The target is a bacterial DUF6922 domain-containing protein.

Target sequence: MKSKIPENIAPCFWSYNIEDIDLKKDKEMVITRILNYGSPERIKWLYSVYAEDDVKDVVLNPGRGKWFKKVLNFWETMLKIEIPKSKKEKAIFRLDPF

Starting minibinder sequence: VSEELFRRLQDAVEELAGGSKDYELLETIIEVVLHIMEENGLSEDEAEELVKSKLEQLVKRFEEEDEEEEEQ

Backbone model:
């Protein structure tokens, strides 16, 4: 599936070449970036591309070190899911190893 | 989704979370709730109640998280 990333969404992927993003193959990364850097309009777009179950699956299996703490807790609350504590701790961005 | 409902939800967010340093994040509640409403067939009144309920939960949760960060 070819990438159809609108101009207002593209800033979420500042480290990527937008033309290289595949919405099907890169689903986990796309959802993670949008949820962490989202806005009402960006979230509306996200749901136009992905089913709610796809979003829930990504939040339940959050990428290591990819998440802001408040953002991850926000989506946990909003999606009515409970992320296992060890997964959540590993997913939260931290500068200090201790 | 009617423009009237959208304004009601925006007003609720501003009333309950106005002045919060997390306002932008909290504002996204509207789009999540609107999505839930469309998928589950919630009434407009049920959607407004859900927005208010989630706002109260998240404001409290964020206050607790801020306190934890201060302790560290």
């Amino acid at each position: 599936m070819k990438s159809k990333i609108p101009e207002n969404i593209a800033p979420c992927f500042w480290s990527y070449n937008i033309e290289d993003i595949d919405l099907k193959k890169d689903k986990e990364m796309v959802i993670t970036r949008i949820l962490n850097y989202g806005s009402p309009e960006r979230i509306k777009w996200l749901y136009s591309v992905y089913a709610e179950d796809d979003v829930k699956d990504v939040v339940l299996n959050p990428g290591r070190g990819k998440w802001f703490k408040k953002v991850l807790n926000f989506w946990e609350t909003m999606l009515k899911i409970e992320i296992p504590k060890s997964k959540k701790e590993k997913a939260i961005f931290r500068l200090d190893p201790f | 989704v009617s423009e009237e409902l959208f304004r009601r939800l925006q007003d609720a967010v501003e009333e309950l979370a106005g002045g919060s340093k997390d306002y932008e994040l909290l504002e996204t509640i509207i789009e999540v709730v609107l999505h839930i409403m469309e998928e589950n067939g919630l009434s407009e009144d049920e959607a407004e109640e859900l927005v208010k309920s989630k706002l109260e939960q998240l404001v409290k949760r964020f206050e607790e998280e801020d306190e934890e960060e201060e302790e560290q």

All the structures and outcomes here were predicted by a model, and none was measured in an experiment.

## Mutant 1

We began with three mutations in the binder: Thr28→Leu, Val32→Pro and Glu65→Trp. Predicted affinity fell sharply.

In the starting design, Thr28 and Val32, on the binder's second helix, lay against the target's Ile43 and Phe74, and its Trp75 and Met78, respectively. Glu65, on the third helix, hydrogen-bonded to the target's Asn73. The mutant could not be placed reliably, so we had no new contacts to read. Proline lacks the backbone hydrogen that a helix normally uses, making Pro32 a suspect, though only one of three.

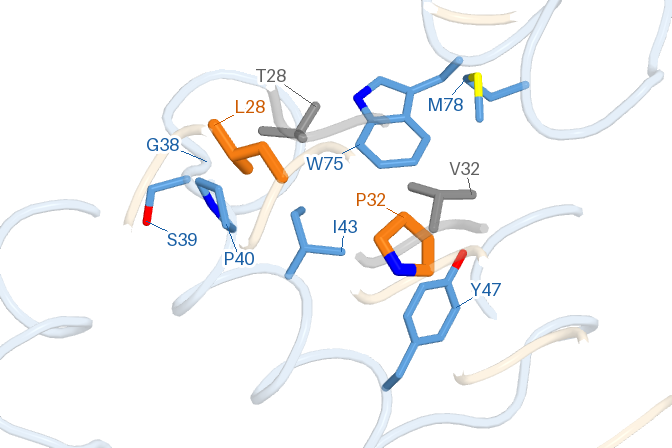
Thr28→Leu and Val32→Pro, overlaid on the earlier pose near the target's Ile43, Trp75 and Met78, with old side chains gray, new ones orange and target residues blue. Here and below, any dashes link polar atoms that lie close in one sampled model; the text goes by what most predictions agree on, which may be fewer bonds.

## Mutant 2

Next came Ile29→Gly, Lys54→Ser and Arg61→Asn, and predicted affinity decreased greatly.

Ile29 had covered the target's Phe74 and Met78. On the third helix, Lys54 had hydrogen-bonded to the backbone of the target's Thr77, while Arg61 had bonded to its Asn73 and Thr77 and formed a salt bridge with its Glu76. No dependable pose emerged, plausibly because the shorter replacements gave up both nonpolar surface and positive charge.

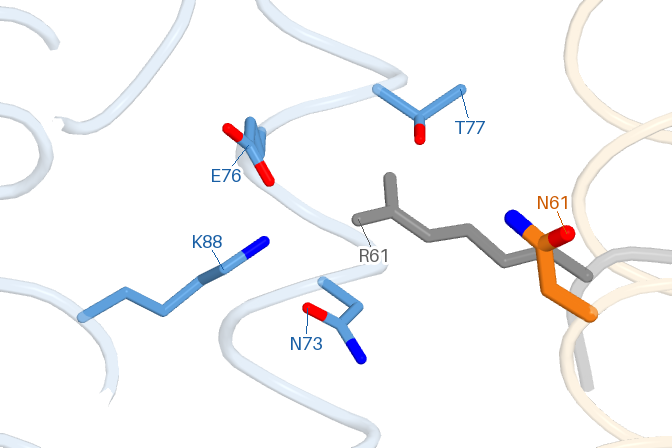
Arg61→Asn beside the target's Asn73, Glu76, Thr77 and Lys88.

## Mutant 3

With Leu25→Met, Glu27→Gly and Lys54→Gln, predicted affinity dropped steeply.

Leu25, early in the second helix, had nestled against the target's Lys70, Val71 and Phe74, whereas Glu27 had only grazed its Pro40. The mutant's position was uncertain. Glycine may have loosened the helix, or uncharged glutamine may have been a poor substitute for Lys54.

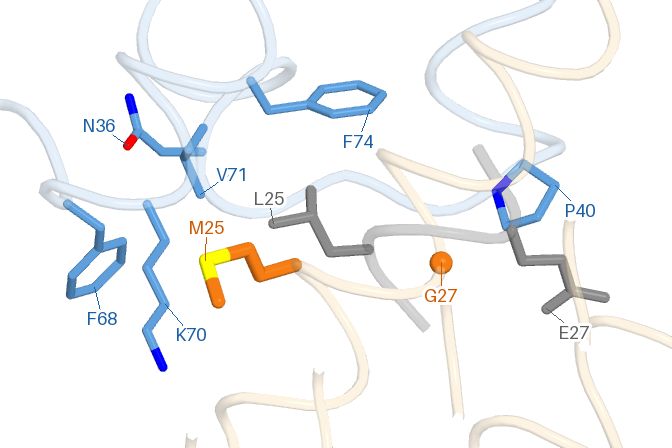
Leu25→Met and Glu27→Gly near the target's Pro40, Lys70, Val71 and Phe74.

## Mutant 4

The single mutation Glu69→Asp left predicted affinity essentially unchanged.

Near the end of the third helix, the binder's Glu69 had just brushed the target's Lys69, and the aspartate formed a salt bridge with it. Why no gain? Perhaps an exposed ion pair adds little when water already suits both partners. We stayed with the starting design.

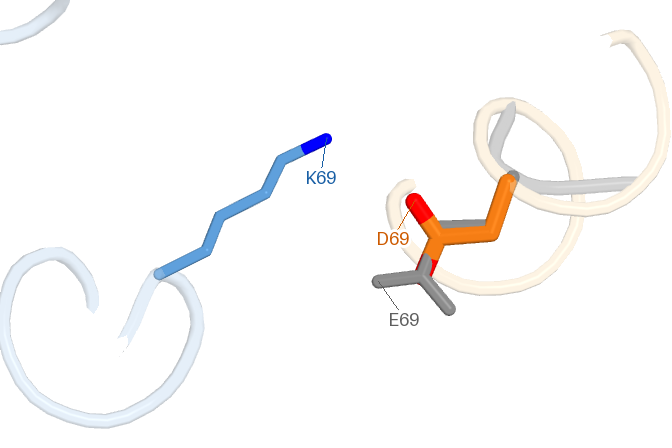
Binder Glu69→Asp beside the target's Lys69.

## Mutant 5

Combining Ile29→Thr, Val32→Pro and Glu65→Met brought a large fall in predicted affinity.

Ile29 and Val32 had together covered the target's Phe74, Trp75 and Met78, and Glu65 had met its Lys69 and Asn73. The model could not settle on a complex. A polar threonine next to a proline-strained turn could have spoiled that hydrophobic patch, but the mutations were not separated.

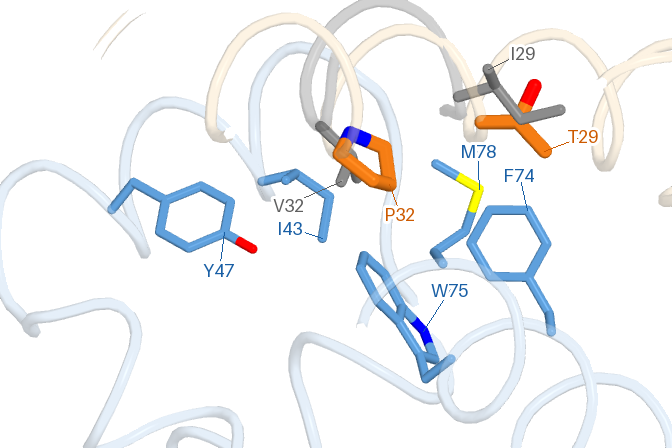
Val32→Pro and Ile29→Thr, overlaid on the earlier pose by the target's Phe74, Trp75 and Met78.

## Mutant 6

Here we had Lys54→Thr alone. Predicted affinity decreased sharply.

This time the loss of a reliable pose traced to one position. Lysine had laid its carbon chain along the target's Met78 and offered its charged tip to the backbone of Thr77, near the end of a target helix, where exposed carbonyls welcome a positive group. Short, neutral threonine presumably could do neither job.

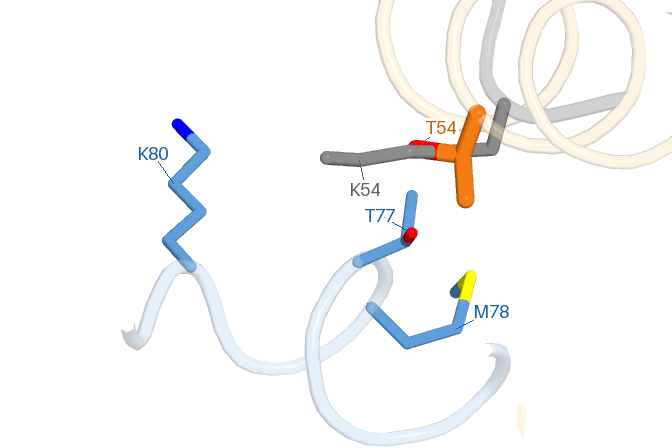
Lys54→Thr, overlaid on the earlier pose near the target's Thr77, Met78 and Lys80.

## Mutant 7

For Glu39→Pro, Arg61→Gly and Glu68→Met, predicted affinity fell a long way.

Glu39, on the second helix, had made no lasting contact, but Arg61 and Glu68 had formed salt bridges with the target's Glu76 and Lys69, respectively. Neither replacement could keep those pairings, and proline and glycine both tend to weaken helices. With no trustworthy pose, these remained possibilities.

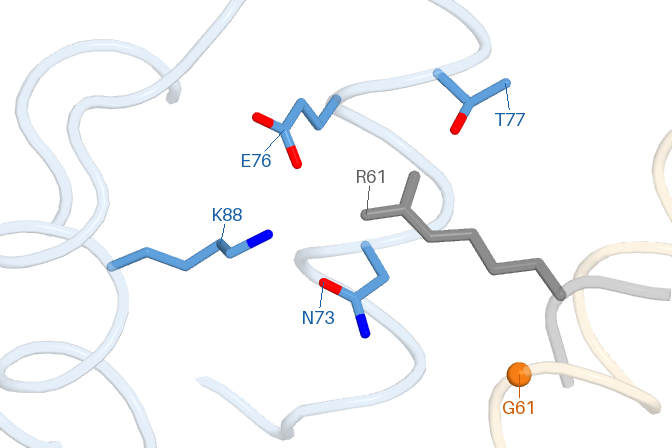
Arg61→Gly near the target's Asn73, Glu76, Thr77 and Lys88.

## Mutant 8

Phe62→Lys, on its own, lowered predicted affinity greatly.

The phenylalanine ring, on the third helix, had rested against the target's Lys70, and without it the binder found no convincing placement. We can infer two costs: the loss of a broad nonpolar surface, and a new positive charge beside a positive target residue.

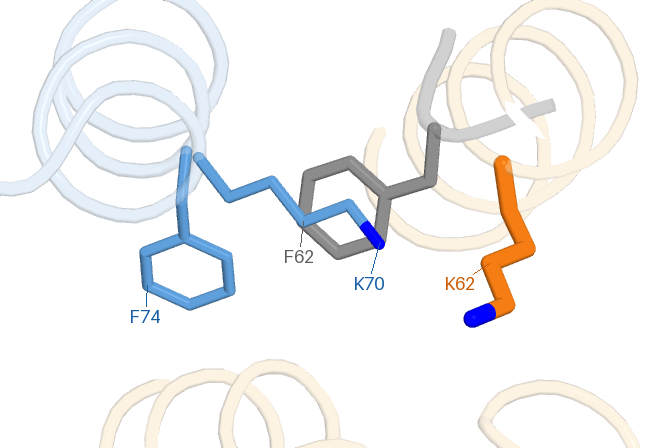
Phe62→Lys, overlaid on the earlier pose beside the target's Lys70 and Phe74.

## Mutant 9

This mutant carried Leu26→Phe, Lys54→Val and Arg61→Trp, and its predicted affinity was far lower.

Leu26, on the second helix, had only skimmed the target's Phe74. The other two mutations put hydrophobic groups where charged tips had bonded around the target's Glu76 and Thr77. The pose was unresolved, but that region seemed to need more than nonpolar bulk.

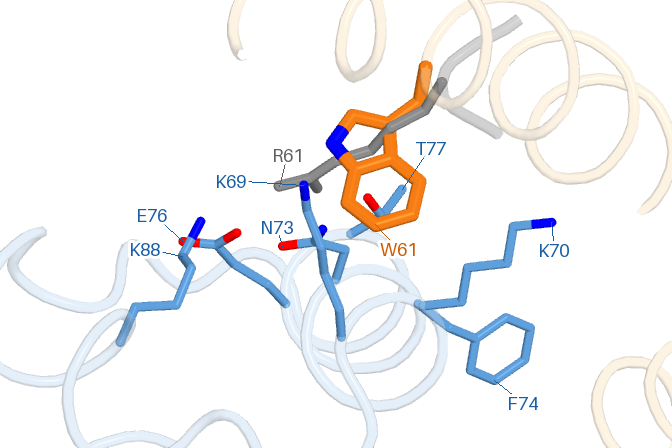
Arg61→Trp, overlaid on the earlier pose among the target's Asn73, Glu76 and Thr77.

## Mutant 10

Then came Ile29→Thr, Lys54→Tyr and Glu65→Arg. There was a steep decrease in predicted affinity.

No complex was modelled with confidence, and each mutation offered an explanation. Threonine brought polarity to the contact with the target's Phe74 and Met78, tyrosine removed the charge by its Thr77, and arginine put a positive group where glutamate had touched its Lys69.

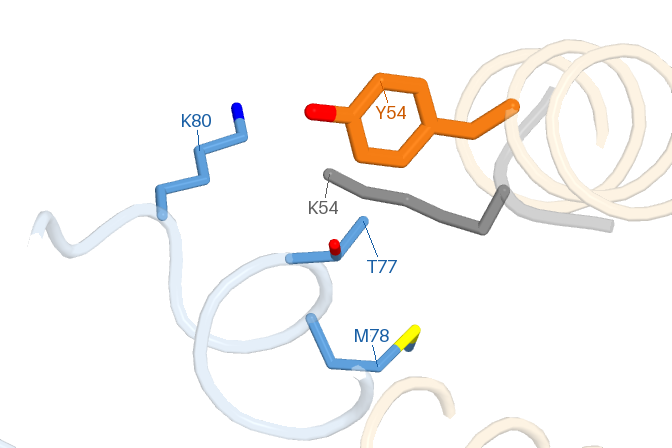
Lys54→Tyr, overlaid on the earlier pose near the target's Thr77, Met78 and Lys80.

## Mutant 11

Predicted affinity for Asp22→Gly, His35→Met and Lys54→Ala fell heavily.

Asp22, in the loop before the second helix, had formed a salt bridge with the target's Lys70, and His35, further along that helix, had leaned on its Tyr47. The mutant had no clear placement. Since replacing Lys54 alone had already been costly, we learned little about the other two positions.

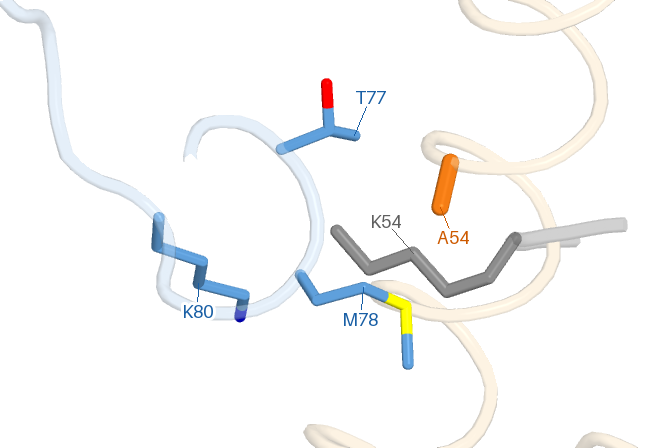
Lys54→Ala near the target's Thr77, Met78 and Lys80.

## Mutant 12

Asp22→Asn, Leu25→Thr and Glu31→Phe together caused a large decrease in predicted affinity.

Asp22 and Leu25 had both held the target's Lys70, while Glu31, on the second helix, had lain against its Pro40, Ile43 and Lys44. Lacking a credible pose, we could only infer that the missing charge and smaller nonpolar surface weakened the hold on that lysine, or that phenylalanine fitted poorly.

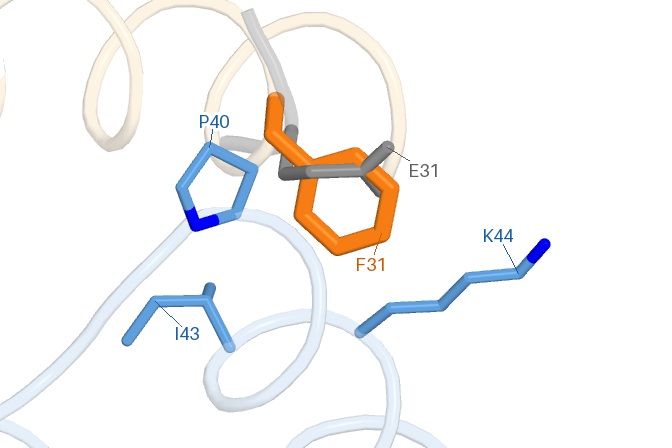
Glu31→Phe, overlaid on the earlier pose by the target's Pro40, Ile43 and Lys44.

## Mutant 13

With His35→Asn, Phe62→Tyr and Asp66→Gly, predicted affinity went down sharply.

His35 had touched the target's Tyr47. Phe62 and Asp66, a turn apart on the third helix, had met its Lys70, one with a ring and the other with a salt bridge. The new pose was unreliable. Glycine necessarily gave up the charge pairing, although tyrosine's extra hydroxyl or the loss of histidine's ring might also have mattered.

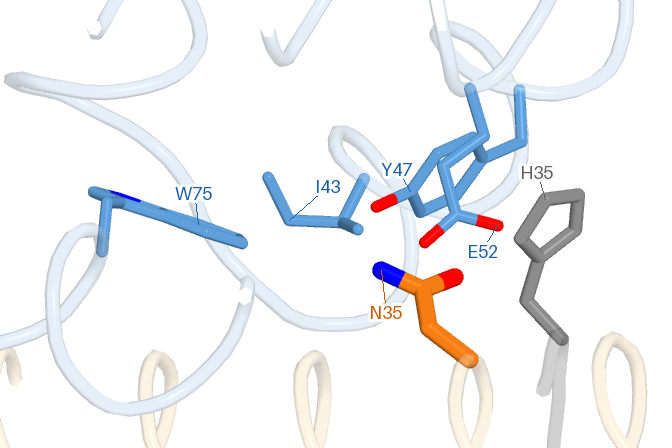
His35→Asn, overlaid on the earlier pose near the target's Tyr47, Glu52 and Trp75.

## Mutant 14

The next set was Leu26→Lys, Glu31→Gln and Ile36→Arg. Predicted affinity decreased greatly.

Leu26 had been marginal at the interface, Glu31 had met the target's Pro40, Ile43 and Lys44, and Ile36, on the second helix, had made no persistent contact. Those contacts did not explain the result, and there was no firm pose to consult. All three mutations made the binder more positive, which might not suit a lysine-rich surface.

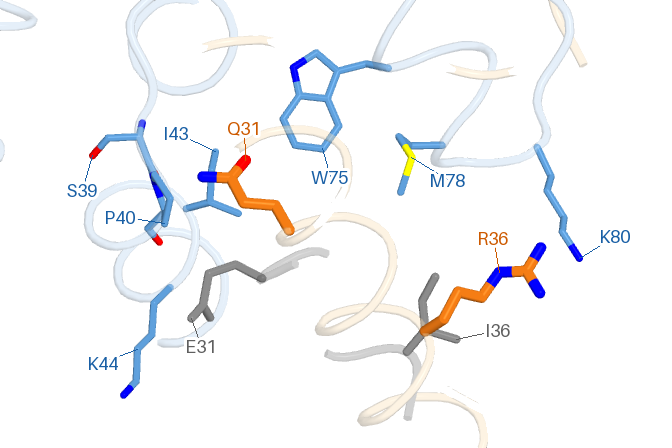
Glu31→Gln and Ile36→Arg, overlaid on the earlier pose near the target's Pro40, Lys44, Met78 and Lys80.

## Mutant 15

Still working from the starting design, we came to Phe6→Tyr, Ile36→Arg and Arg61→Lys. Predicted affinity rose.

Where isoleucine had made no regular contact, Arg36 formed a salt bridge with the target's Glu52 and a hydrogen bond to the backbone of its Met78, despite the nearby positive charge of its Lys80. Tyr6, on the first helix, merely grazed the target's Pro40. Lys61 kept the bond to the target's Thr77 but lost arginine's links to Asn73 and Glu76.

Arg36 was the likeliest contributor, though it was not isolated and had also appeared in the previous mutant. All three mutations were carried forward in the best design so far.

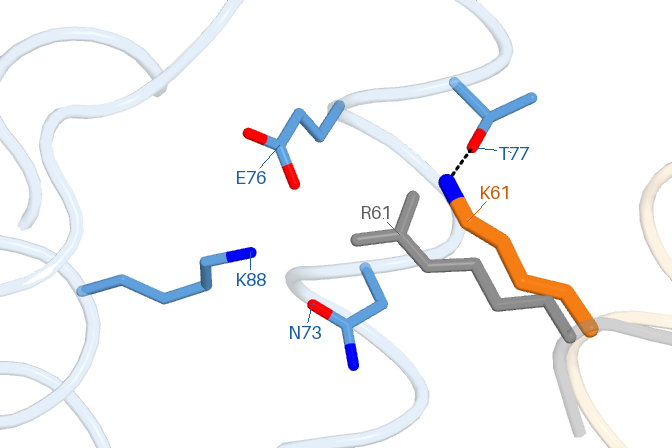
Arg61→Lys beside the target's Asn73, Glu76, Thr77 and Lys88.

## Mutant 16

Adding Thr28→Leu to the best design so far increased predicted affinity.

In that design, threonine had touched the target's Ser39, Pro40 and Ile43. Leucine kept these contacts and extended to Gly38 and Phe74, so the larger nonpolar side chain probably filled the space better. Elsewhere, Lys61 gained a salt bridge with the target's Glu76 and Leu25 regained contact with its Lys70, while a few peripheral contacts faded.

We kept Leu28. Remember that it had also been in the first mutant: a useful mutation can be hidden by its companions.

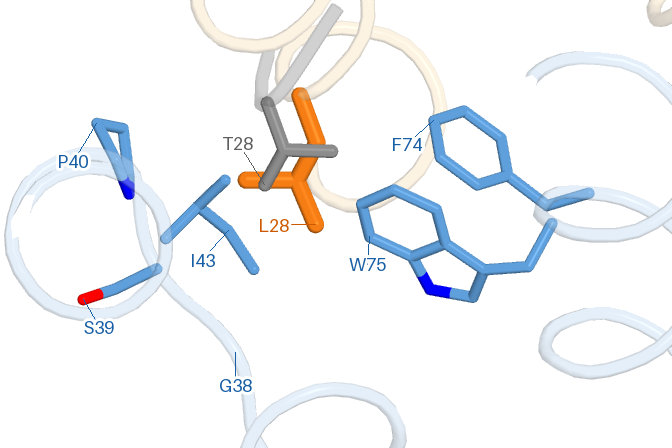
Thr28→Leu among the target's Gly38, Ser39, Pro40, Ile43 and Phe74.

## Mutant 17

Next was Lys21→Leu, in the binder's loop, and predicted affinity fell steeply.

Lys21 had sat close to the target's Lys70, so you might have expected removing a like charge to help. But leucine made no consistent contact, and both Asp22 and Leu25 lost hold of that target lysine, salt bridge included. Lys21 may have helped to position the loop. It stayed in the design.

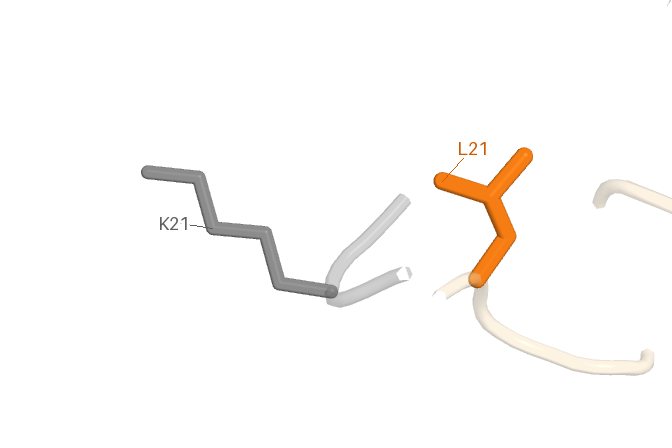
Lys21→Leu, with the old binder overlaid on the new pose and no target residue close enough to be drawn.

## Mutant 18

Leu28→Phe, Ile29→Leu and Lys54→Phe sent predicted affinity far below that of the best design so far.

Leu28 and Ile29 had shared the target's Phe74, and Lys54 had held its Thr77 and Met78. No reliable complex was found. The new shapes may have crowded the hydrophobic patch, but losing the lysine could have been enough.

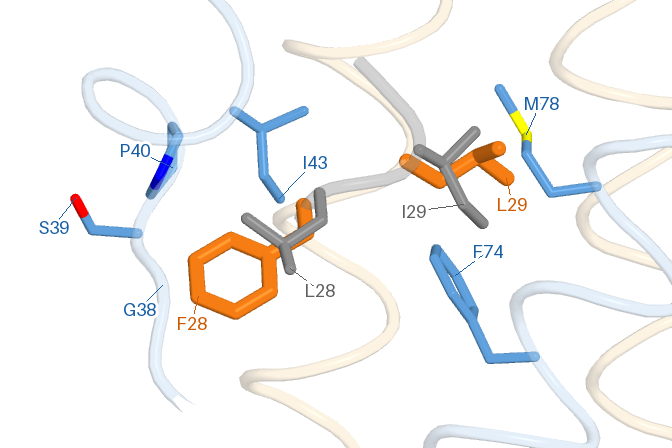
Leu28→Phe and Ile29→Leu near the target's Pro40, Ile43, Phe74 and Met78.

## Mutant 19

With Leu26→Ile, Glu31→Pro and Glu65→Met, predicted affinity increased over the best design so far.

Ile26 brushed the target's Phe74 just as leucine had, and Pro31 kept glutamate's contacts with its Pro40 and Ile43. Met65 traded a hydrogen bond to the target's Asn73 for nonpolar contact with Lys69, Lys70 and Asn73. A flexible methionine lying along lysine carbon chains was a plausible source of the gain, though it was not isolated. Notice, too, that proline was tolerated here within a helix. All three mutations were kept.

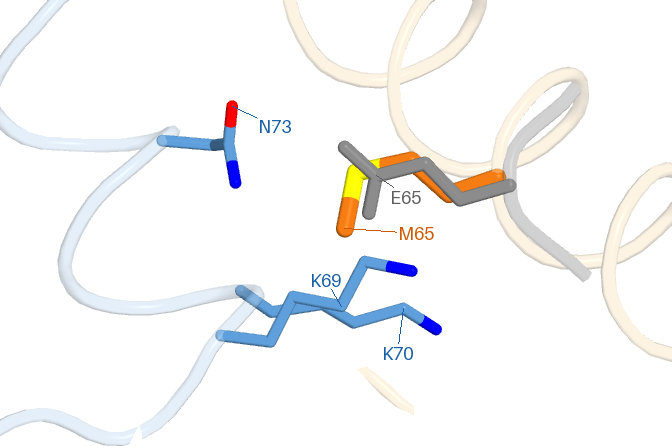
Glu65→Met beside the target's Lys69, Lys70 and Asn73.

## The design and its target

Mutant 19 was the best overall, with far higher predicted affinity than the start and a confidently modelled interface. It carried Phe6→Tyr, Leu26→Ile, Thr28→Leu, Glu31→Pro, Ile36→Arg, Arg61→Lys and Glu65→Met.

Final sequence: VSEELYRRLQDAVEELAGGSKDYELIELIIPVVLHRMEENGLSEDEAEELVKSKLEQLVKKFEEMDEEEEEQ

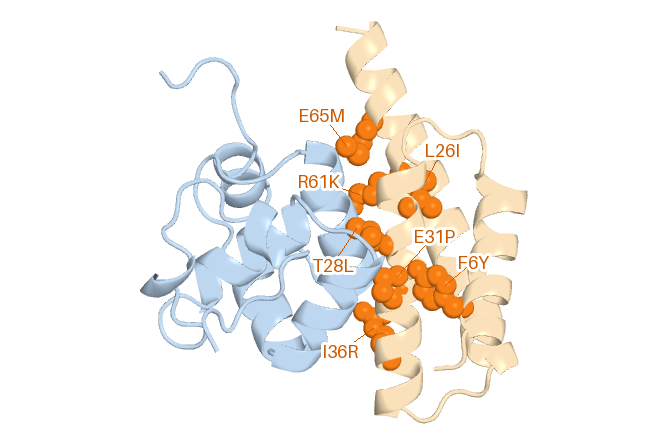
The whole final complex, with the target pale blue, the binder pale orange and side chains that differ from the start as orange spheres.

So what did this target want? The predictions favored a hydrophobic center, with the binder's Leu25, Leu28, Ile29, Val32 and Leu58 covering the target's Ile43, Val71, Phe74, Trp75 and Met78, and His35 meeting its Tyr47. The clearest single gain came from leucine in place of threonine at binder position 28.

On one side of that center, they favored long, positive side chains: Lys54 for the backbone of the target's Thr77 and, less certainly, Arg36 for its Glu52 and Lys61 for its Glu76. On the other, they favored surrounding the target's Lys70 with nonpolar surface from Phe62 and Met65 and negative charge from Asp22 and Asp66.

The changes to avoid, on the evidence of single mutations, were shortening Lys54 to threonine, putting a positive charge in place of Phe62, and swapping the loop's Lys21 for leucine. Proline at binder position 32 and polar or tiny residues at 29 also looked unfavorable in the predictions, although they were only ever tried alongside other mutations.